Target, a bacterial NUDIX hydrolase: MDYCSSCGGRVTLRIPQGDSRPRHVCTQCGMIHYQNPNMVVGAVCMWEDRILLARRAIAPREGFWTIPAGFLENGESTADGALREVFEEAGARAEIERLLAVYDIPEIHQVQIFYLARMTRAEISAGIESLEVGLFTWDEIPWGELAFPTVKAILKDWQRLHQGDAVSRRDFWRPRPPEPERKPELVPETESPPAQA

Starting design, a 78-residue minibinder: MPFIQDKKGNPYFNERAFFDEDDELNEDILEGMSIEMLSFMLGFLEEQSLPTDPQERERVRKVIAAIKRILKRRLAAQ

In silico complex, binder last:
Amino acid sequence: MDYCSSCGGRVTLRIPQGDSRPRHVCTQCGMIHYQNPNMVVGAVCMWEDRILLARRAIAPREGFWTIPAGFLENGESTADGALREVFEEAGARAEIERLLAVYDIPEIHQVQIFYLARMTRAEISAGIESLEVGLFTWDEIPWGELAFPTVKAILKDWQRLHQGDAVSRRDFWRPRPPEPERKPELVPETESPPAQA
Amino acid sequence: MPFIQDKKGNPYFNERAFFDEDDELNEDILEGMSIEMLSFMLGFLEEQSLPTDPQERERVRKVIAAIKRILKRRLAAQ
């Protein structure tokens, strides 16, 4: 940020009085411009025992499968945003069943919020950004063709919930360290990023 | 910038950011990163599905290998 959106003055990075962190501060009007994480919302959307996936028509990861998700928009709740993305990407009408997970990804200044949703009818259609959409049983999920690591993670969290396990709300997965993992108690994260020491 | 967000906010690691016009890996960019960022990138790349194009797959493998070498060297020096 080089210029103030309020007055057009130059912006510098400094610690304002009474603050502990550098902020972008206008040198002309003194306005403090805070920068906060982005919010992404989405849903694992179900018809019976099948999971709704959309095959991407757009870069990046064109041709890979994903869960419907997108940026939260001003003026909507996270639940409404998740359902909006489900309809936009896959033509599905659904209702929220529960909050499924909150993923913190501080390395890229994001919070992702995922719901479990239930379709109210079996109709699906590919949106403009989708090549195709489909309803997959667990065994049909194309794990090697999932677009993003977060998609793989949220599907595994959904599985744990369905097996009666409590879904733990935590930081997004941690990278695996360069050395072998010390203990087998990493079973709850069957495929997590390597954790680093 | 190694991480990009698509218009939906999906985080994606762009390994091409580390290759020059001759398709050679520029390890200097990786050397300029913290251990914490390199560790996160390694985990992200290992979970991200490999590209379908063979040349792109090879680029991802080269980046992963370079990150592992750099981390191994830096952790041994502590």

The site has two main parts. The binder's first two strands and the turn between them reach toward the target's Arg56, Phe71, Phe148 and an acidic cluster of Glu85, Glu88, Glu89 and Glu129. The binder's second helix lies along the target's Ile105, Pro149 and Trp173, and the loop after it meets the target's Arg61 and Phe64. All structures here, and all verdicts on whether a change strengthens, weakens or maintains binding, come from computation rather than measurement. Each variant is built on, and compared with, the best design so far, which I'll call the working design.

The first variant has phenylalanine in place of Asp6, tyrosine in place of Gly9 and arginine in place of Phe40. Asp6 forms a salt bridge with the target's Arg56, the Gly9 backbone hydrogen-bonds to its Gln110, and Phe40 rests against its Ile105, Glu107 and Pro175. The variant scores far below the start and yields no reliable complex. Losing an ion pair, crowding a turn and putting charge on a hydrophobic contact are all plausible causes.

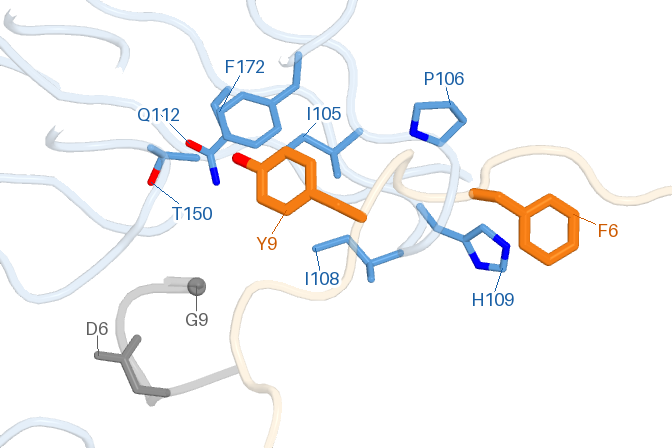
Phenylalanine in place of Asp6 and tyrosine in place of Gly9, laid onto the earlier pose near target Ile108 and Gln112, with old side chains gray, new ones orange and target residues blue. In every panel, a dashed line is a polar contact in that particular model; the text follows the consensus of the predictions, so the two can differ.

Next come valine in place of Phe44 and glutamine in place of Ser49. Phe44 contacts the target's Pro149 and Trp173, while Ser49 hydrogen-bonds to its Arg61 and to the backbone of its Gly144 and Leu146. The predicted effect is negative. The binder cannot be placed with confidence, but glutamine may be too long for serine's backbone partners, and valine offers less surface than a ring.

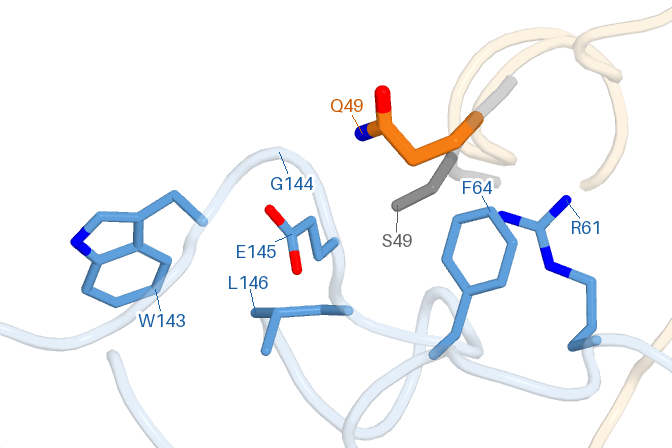
Glutamine in place of Ser49, with target Arg61, Phe64, Gly144 and Leu146.

Another variant puts histidine in place of Lys8 and tyrosine in place of Ser49, the same hydrogen-bonding loop residue. Lys8 pairs with the target's acidic cluster and makes a backbone hydrogen bond with its Phe71. Together the substitutions are expected to hurt. Again the pose is uncertain, so the blame can't be divided, though tyrosine is very bulky for a serine's position.

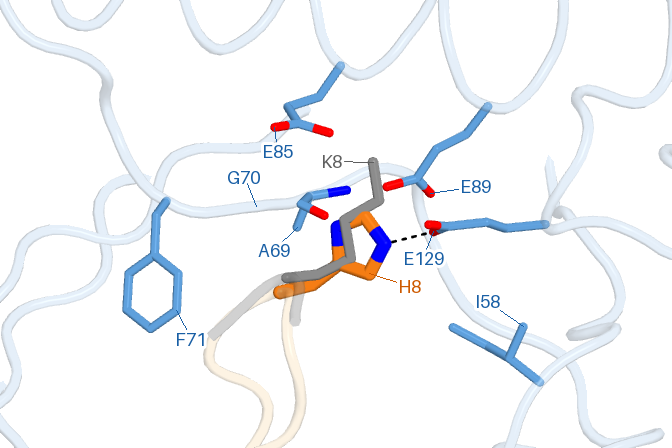
Histidine in place of Lys8, with target Phe71, Glu85, Glu89 and Glu129.

Then there is phenylalanine in place of Gly43, a second-helix residue that only grazes the target's Pro175. This scores above the start and becomes the working design. The new ring lies against the target's Phe172 and Trp173. Nearby contacts shift: the binder's Phe44 leaves Trp173, its Ser39 reaches that residue, and its Glu36 pairs with the target's Arg174. The gain probably comes from filling an empty aromatic patch, perhaps also from removing a glycine from a helix.

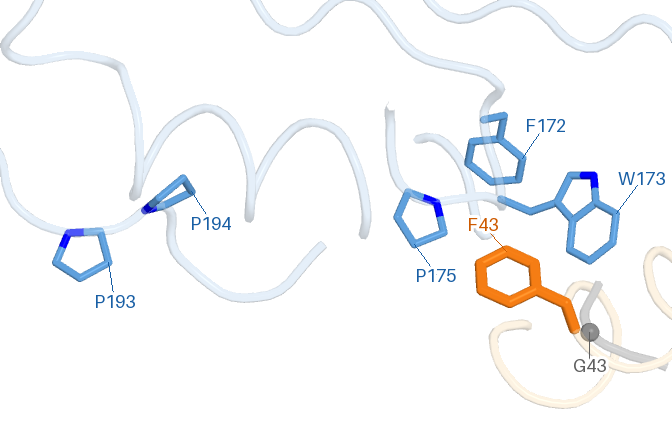
Phenylalanine in place of Gly43, with target Phe172, Trp173 and Pro175.

Now take tyrosine in place of Asn10 and glutamine in place of Glu36. Asn10 touches the target's Phe148, and Glu36 pairs with its Arg174 while sitting near the like charge of its Glu107. The pair scores below the working design. Tyr10 reaches the target's Ala69 and Val151 and hydrogen-bonds to its Ile67 backbone, but Gln36 gives up the salt bridge. That loss, or crowding by the tyrosine, may outweigh the added contacts.

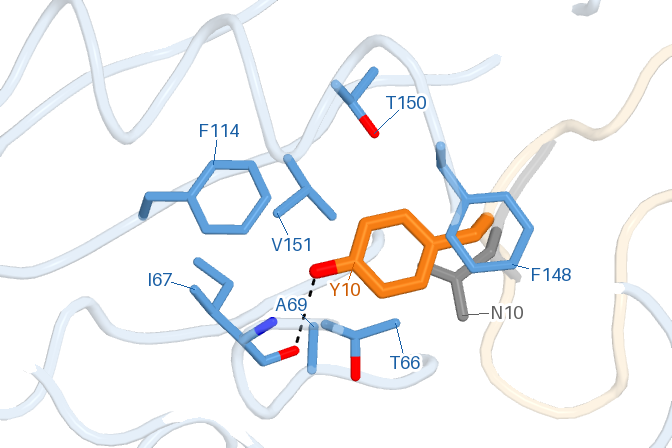
Tyrosine in place of Asn10, with target Ile67, Ala69, Phe148 and Val151.

The following variant carries asparagine in place of Ser49 and arginine in place of Thr52. Ser49 still bonds to the target's backbone at Gly144 and Leu146, and Thr52 brushes its Phe64. The predicted effect is positive, and both are carried forward. Asn49 hydrogen-bonds to the target's Trp143 and Leu146 backbone and to its Lys152. Arg52 lies along the target's Phe64 and bonds to its Glu62 and Gly63 backbone, despite the like charge of its Arg55 nearby. Both side chains are good donors, which probably suits these exposed loops.

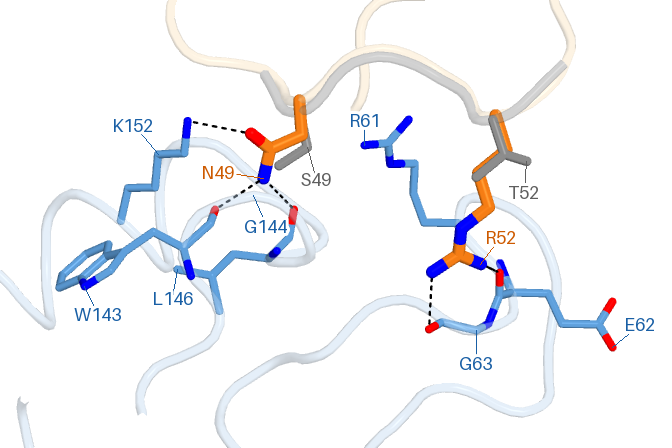
Asparagine in place of Ser49 and arginine in place of Thr52, with target Glu62, Gly63, Trp143, Leu146 and Lys152.

Consider glutamate in place of Lys8, threonine in place of Phe44 and isoleucine in place of Pro51. Lys8 sits in the acidic cluster, Phe44 now contacts the target's Pro149 and Phe172, and Pro51 hardly meets its Arg61. This set is expected to hurt. Glu8 finds the target's Arg56 but faces its Glu89 and Glu129, Thr44 keeps only a faint contact with its Pro149, and Ile51 adds nothing. Charge repulsion and lost packing are the likely costs.

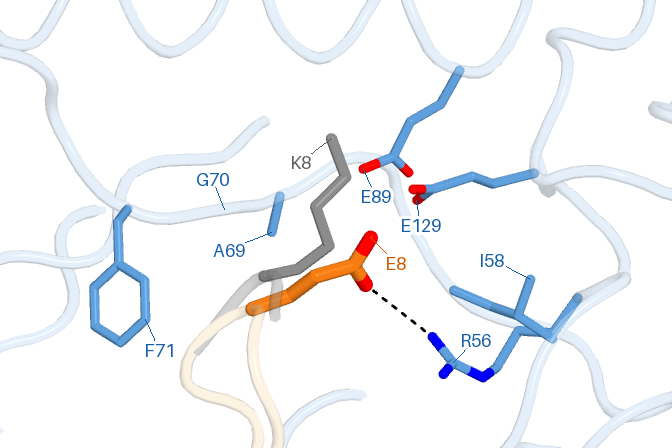
Glutamate in place of Lys8, with target Arg56, Glu89 and Glu129.

Next are glutamate in place of Asp6 and lysine in place of Asn10. Asp6 contacts the target's Arg56 and Pro60, and Asn10 its Phe148. The predicted effect is strongly negative, and no dependable pose emerges. Glutamate keeps the charge, so its extra length may matter, or lysine may be poorly accommodated beside the target's aromatic ring.

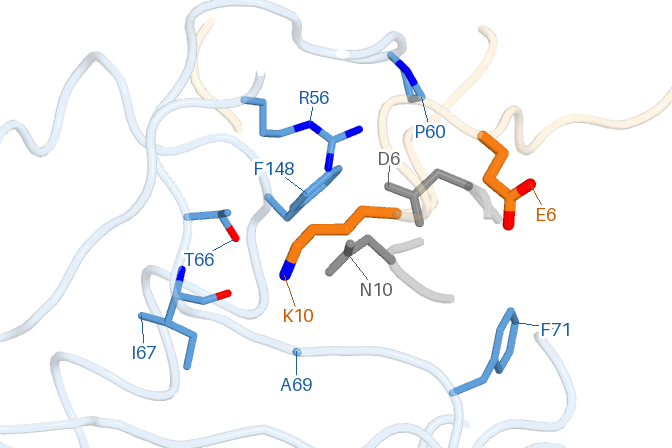
Glutamate in place of Asp6 and lysine in place of Asn10, laid onto the earlier pose with target Arg56, Pro60 and Phe148.

Another combination is methionine in place of Phe3, histidine in place of Glu36 and leucine in place of Phe44. The old residues meet the target's Ile108, Arg174 and Pro149/Phe172, respectively. It scores about level with the working design and is not adopted. Met3 loses steady contact, but the binder's Ile4 takes up the target's Ile108. His36 hydrogen-bonds to the target's Glu107, and Leu44 just skims its Pro149. Gains and losses may be cancelling.

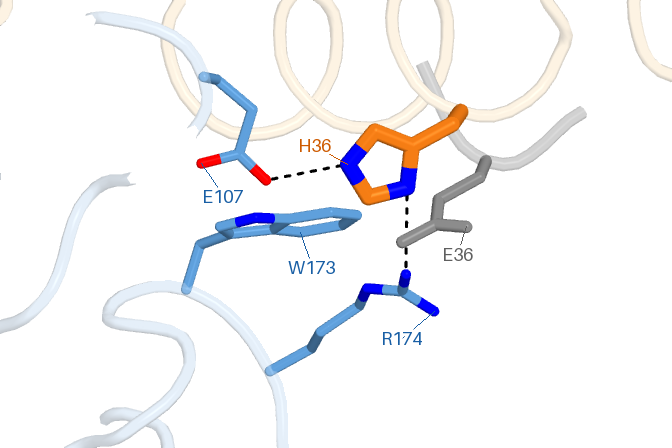
Histidine in place of Glu36, with target Glu107, Trp173 and Arg174.

Then come phenylalanine in place of Lys7, aspartate in place of Glu36 and isoleucine in place of Asn49. Lys7 pairs with the target's Glu129, Glu36 with its Arg174, and Asn49 bonds to its Trp143, Leu146 and Lys152. The variant scores below the working design. Phe7 keeps contact with the target's Ile58 and Glu129 without the salt bridge, Asp36 falls short of pairing with its Arg174, and Ile49 meets its Phe64 and Gly144 with no side-chain hydrogen bonds. Each gives up a polar interaction, so any could contribute.

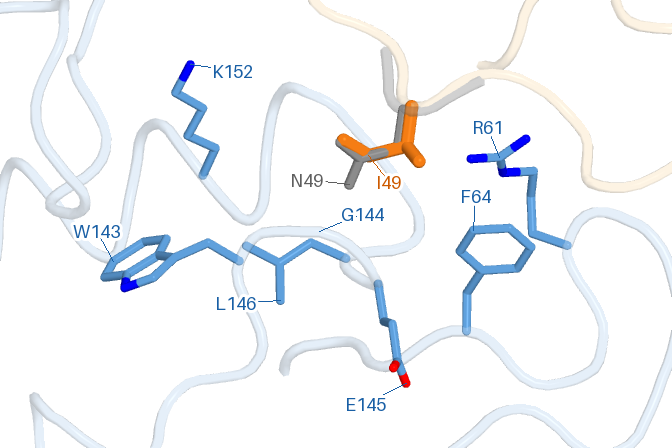
Isoleucine in place of Asn49, with target Phe64, Trp143, Gly144, Leu146 and Lys152.

A further variant has glutamate in place of Asp6, tryptophan in place of Tyr12 and leucine in place of Glu47. Asp6 holds the target's Arg56, Tyr12 lies against its Pro60, Arg61 and Phe148, and Glu47 contacts its Pro149 and Lys152. These are expected to hurt badly, and the modelled placement is unreliable. Glu6 has now featured in two large drops, though never alone, and tryptophan may also overfill the tyrosine's space.

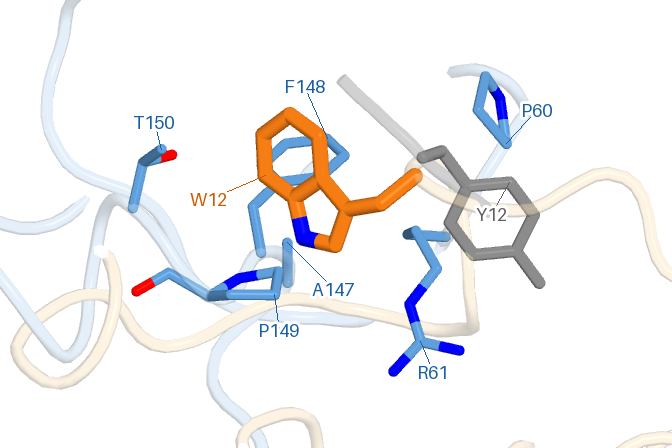
Tryptophan in place of Tyr12, laid onto the earlier pose with target Pro60, Arg61 and Phe148.

Now try arginine in place of Pro11, leucine in place of Glu47 and aspartate in place of Asn49. Pro11 rests on the target's Ile108, while Glu47 and Asn49 both bond to its Lys152, and Asn49 also to its backbone. The result scores far below the working design, without a trustworthy pose. Aspartate cannot donate hydrogen bonds to backbone carbonyls as asparagine can, but Leu47 and Arg11 are also suspects.

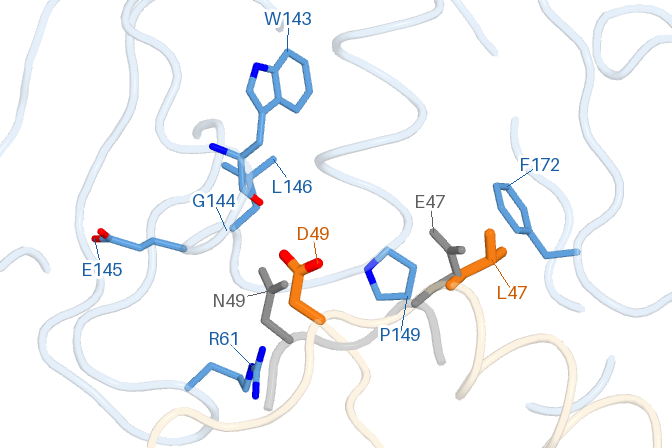
Aspartate in place of Asn49 and leucine in place of Glu47, with target Trp143, Leu146 and Pro149.

The next substitution is leucine in place of Asn49, whose amide bonds to the target's Trp143, Leu146 and Lys152. Its predicted effect is large and negative. Leu49 keeps the main-chain bond to the target's Arg61 and touches its Gly144 and Glu145, but the side-chain hydrogen bonds are gone. Because leucine is close to asparagine in size and nothing else is substituted, this is good evidence that the position needs polar chemistry.

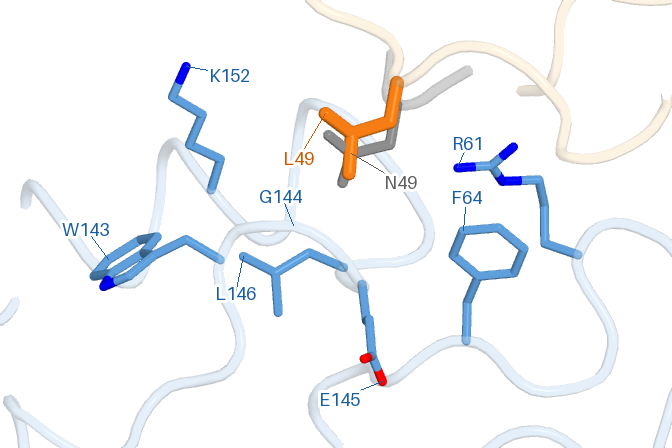
Leucine in place of Asn49, with target Trp143, Gly144, Glu145, Leu146 and Lys152.

Next are histidine in place of Lys8, arginine in place of Ser39 and lysine in place of Ile64. Lys8 pairs with the acidic cluster, Ser39 touches the target's Trp173, and Ile64, in the third helix, has no lasting target contact. The trio is expected to help and becomes the working design. His8 keeps the backbone bond with the target's Phe71 and hydrogen-bonds to its Glu89, Glu129 and Ala69 backbone. Arg39 lies against the target's Trp173, possibly a cation–π contact, and Lys64 stays off the interface. No one substitution can be credited, but His8 is evidently tolerated here, which points toward Tyr49 as the problem in their earlier pairing.

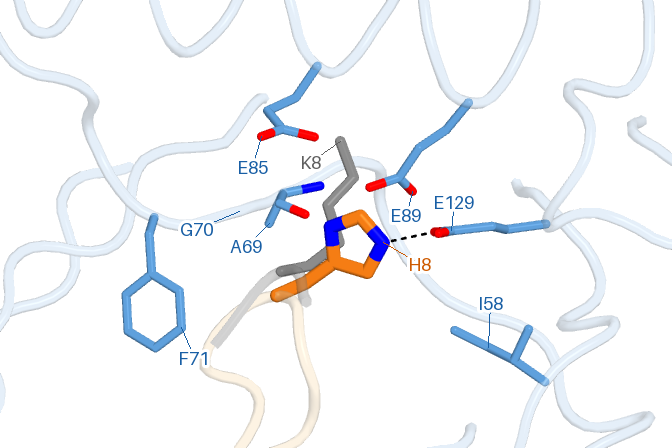
Histidine in place of Lys8, with target Ala69, Phe71, Glu89 and Glu129.

Then we have leucine in place of Asn10 and tyrosine in place of Phe43. Asn10 touches the target's Phe148, and Phe43 its Phe172 and Trp173. This variant scores below the working design. Tyr43 keeps both aromatic partners and Leu10 adds the target's Ala69 and Thr150, but the binder's Gln5, Lys7 and His8 each lose a contact. A bulkier residue at 10 may nudge the strands, although the new hydroxyl at 43 could also cost something.

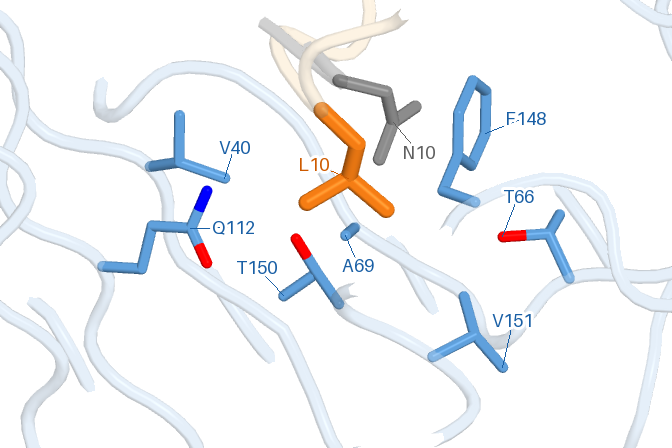
Leucine in place of Asn10, with target Ala69, Phe148 and Thr150.

Another variant uses threonine in place of Gln5, arginine in place of Lys68 and alanine in place of Lys72. Gln5 hydrogen-bonds to the target's Gln110, Lys68 has no stable partner, and Lys72 grazes the target's Glu181. The predicted effect is neutral, so the working design stands. Thr5 trades the hydrogen bond for contact with the target's Phe71, apparently an even exchange, and neither third-helix replacement engages the target.

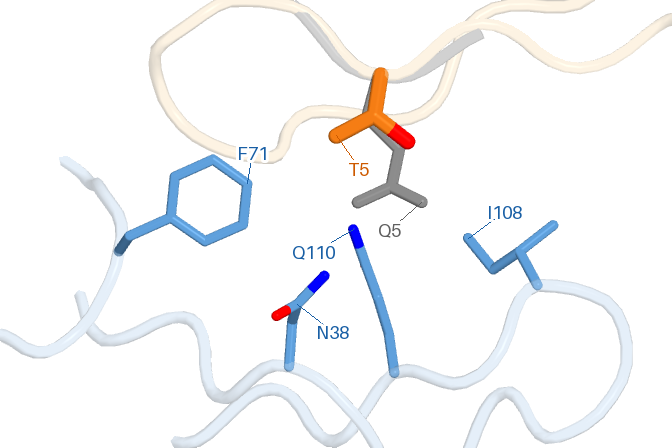
Threonine in place of Gln5, with target Phe71, Ile108 and Gln110.

Now come leucine in place of Ile35, glutamine in place of Arg39 and tryptophan in place of Phe40. Ile35 is off the interface, Arg39 lies on the target's Trp173, and Phe40 spans its Ile105, Glu107, Phe172 and Trp173. The combination is expected to hurt. Leu35 remains uninvolved and Gln39 leaves the target's Trp173. Trp40 hydrogen-bonds to that residue's backbone but loses the target's Ile105 and Phe172. The new bond probably doesn't repay the lost packing.

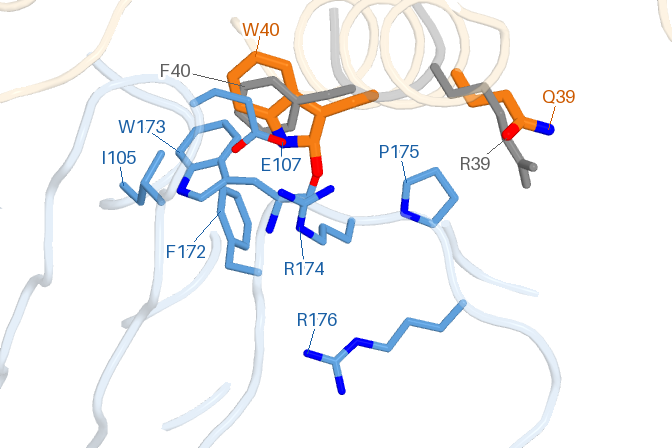
Tryptophan in place of Phe40 and glutamine in place of Arg39, with target Ile105, Glu107, Phe172 and Trp173.

The following variant has valine in place of Phe3, threonine in place of Gln5 and proline in place of Leu30. Phe3 contacts the target's Ile108, Gln5 bonds to its Gln110, and Leu30, in the first helix, makes no steady contact. It scores above the working design, and all three are kept. Val3 still meets the target's Ile108, Thr5 only brushes the surface, and Pro30 stays clear. Elsewhere the binder's Met1 reaches the target's Glu107, and its Glu36 regains the salt bridge to Arg174. These contacts don't clearly explain the gain, though valine and threonine both favor strands and may steady the binder's fold.

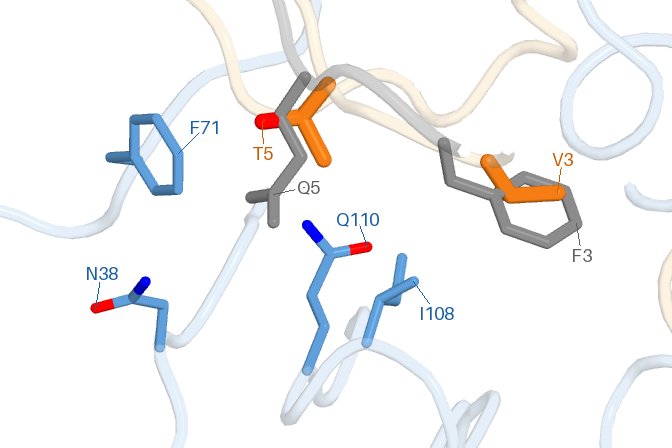
Threonine in place of Gln5 and valine in place of Phe3, with target Phe71, Ile108 and Gln110.

That is the best design overall, scoring far above the start with a confidently predicted interface. It carries Val3, Thr5, His8, Pro30, Arg39, Phe43, Asn49, Arg52 and Lys64.

Final sequence: MPVITDKHGNPYFNERAFFDEDDELNEDIPEGMSIEMLRFMLFFLEEQNLPRDPQERERVRKVKAAIKRILKRRLAAQ

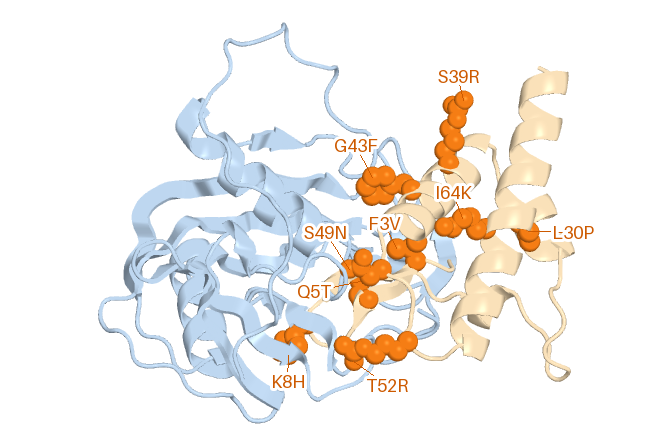
The whole final complex, with the target pale blue, the binder pale orange and side chains that differ from the start shown as orange spheres.

Against this target, the predictions favor an aromatic face on the binder's second helix, over the target's Ile105, Pro149, Phe172 and Trp173. Phenylalanine at 43 is the one gain shown in isolation, and it works alongside Phe40, Phe44 and Arg39. Leucine at 44 is tolerated in one combination, whereas variants with valine or threonine there score lower.

In the following loop, they favor a compact, neutral hydrogen-bond donor at 49, with asparagine reaching the target's backbone at Trp143 and Leu146. It is accompanied by Arg52 along the target's Glu62 to Phe64, and by Glu47 beside its Lys152. On the binder's strands and turn, they favor Asp6 against the target's Arg56, Lys7 and a histidine or lysine at 8 facing the acidic cluster, and retaining Gly9, Asn10, Pro11 and Tyr12.

The clearest thing to avoid is a hydrophobic side chain at 49. Variants with an acid at 8, a larger residue at 6 or 10, or leucine at 47 are also predicted to bind less well, though those substitutions only ever appear alongside others.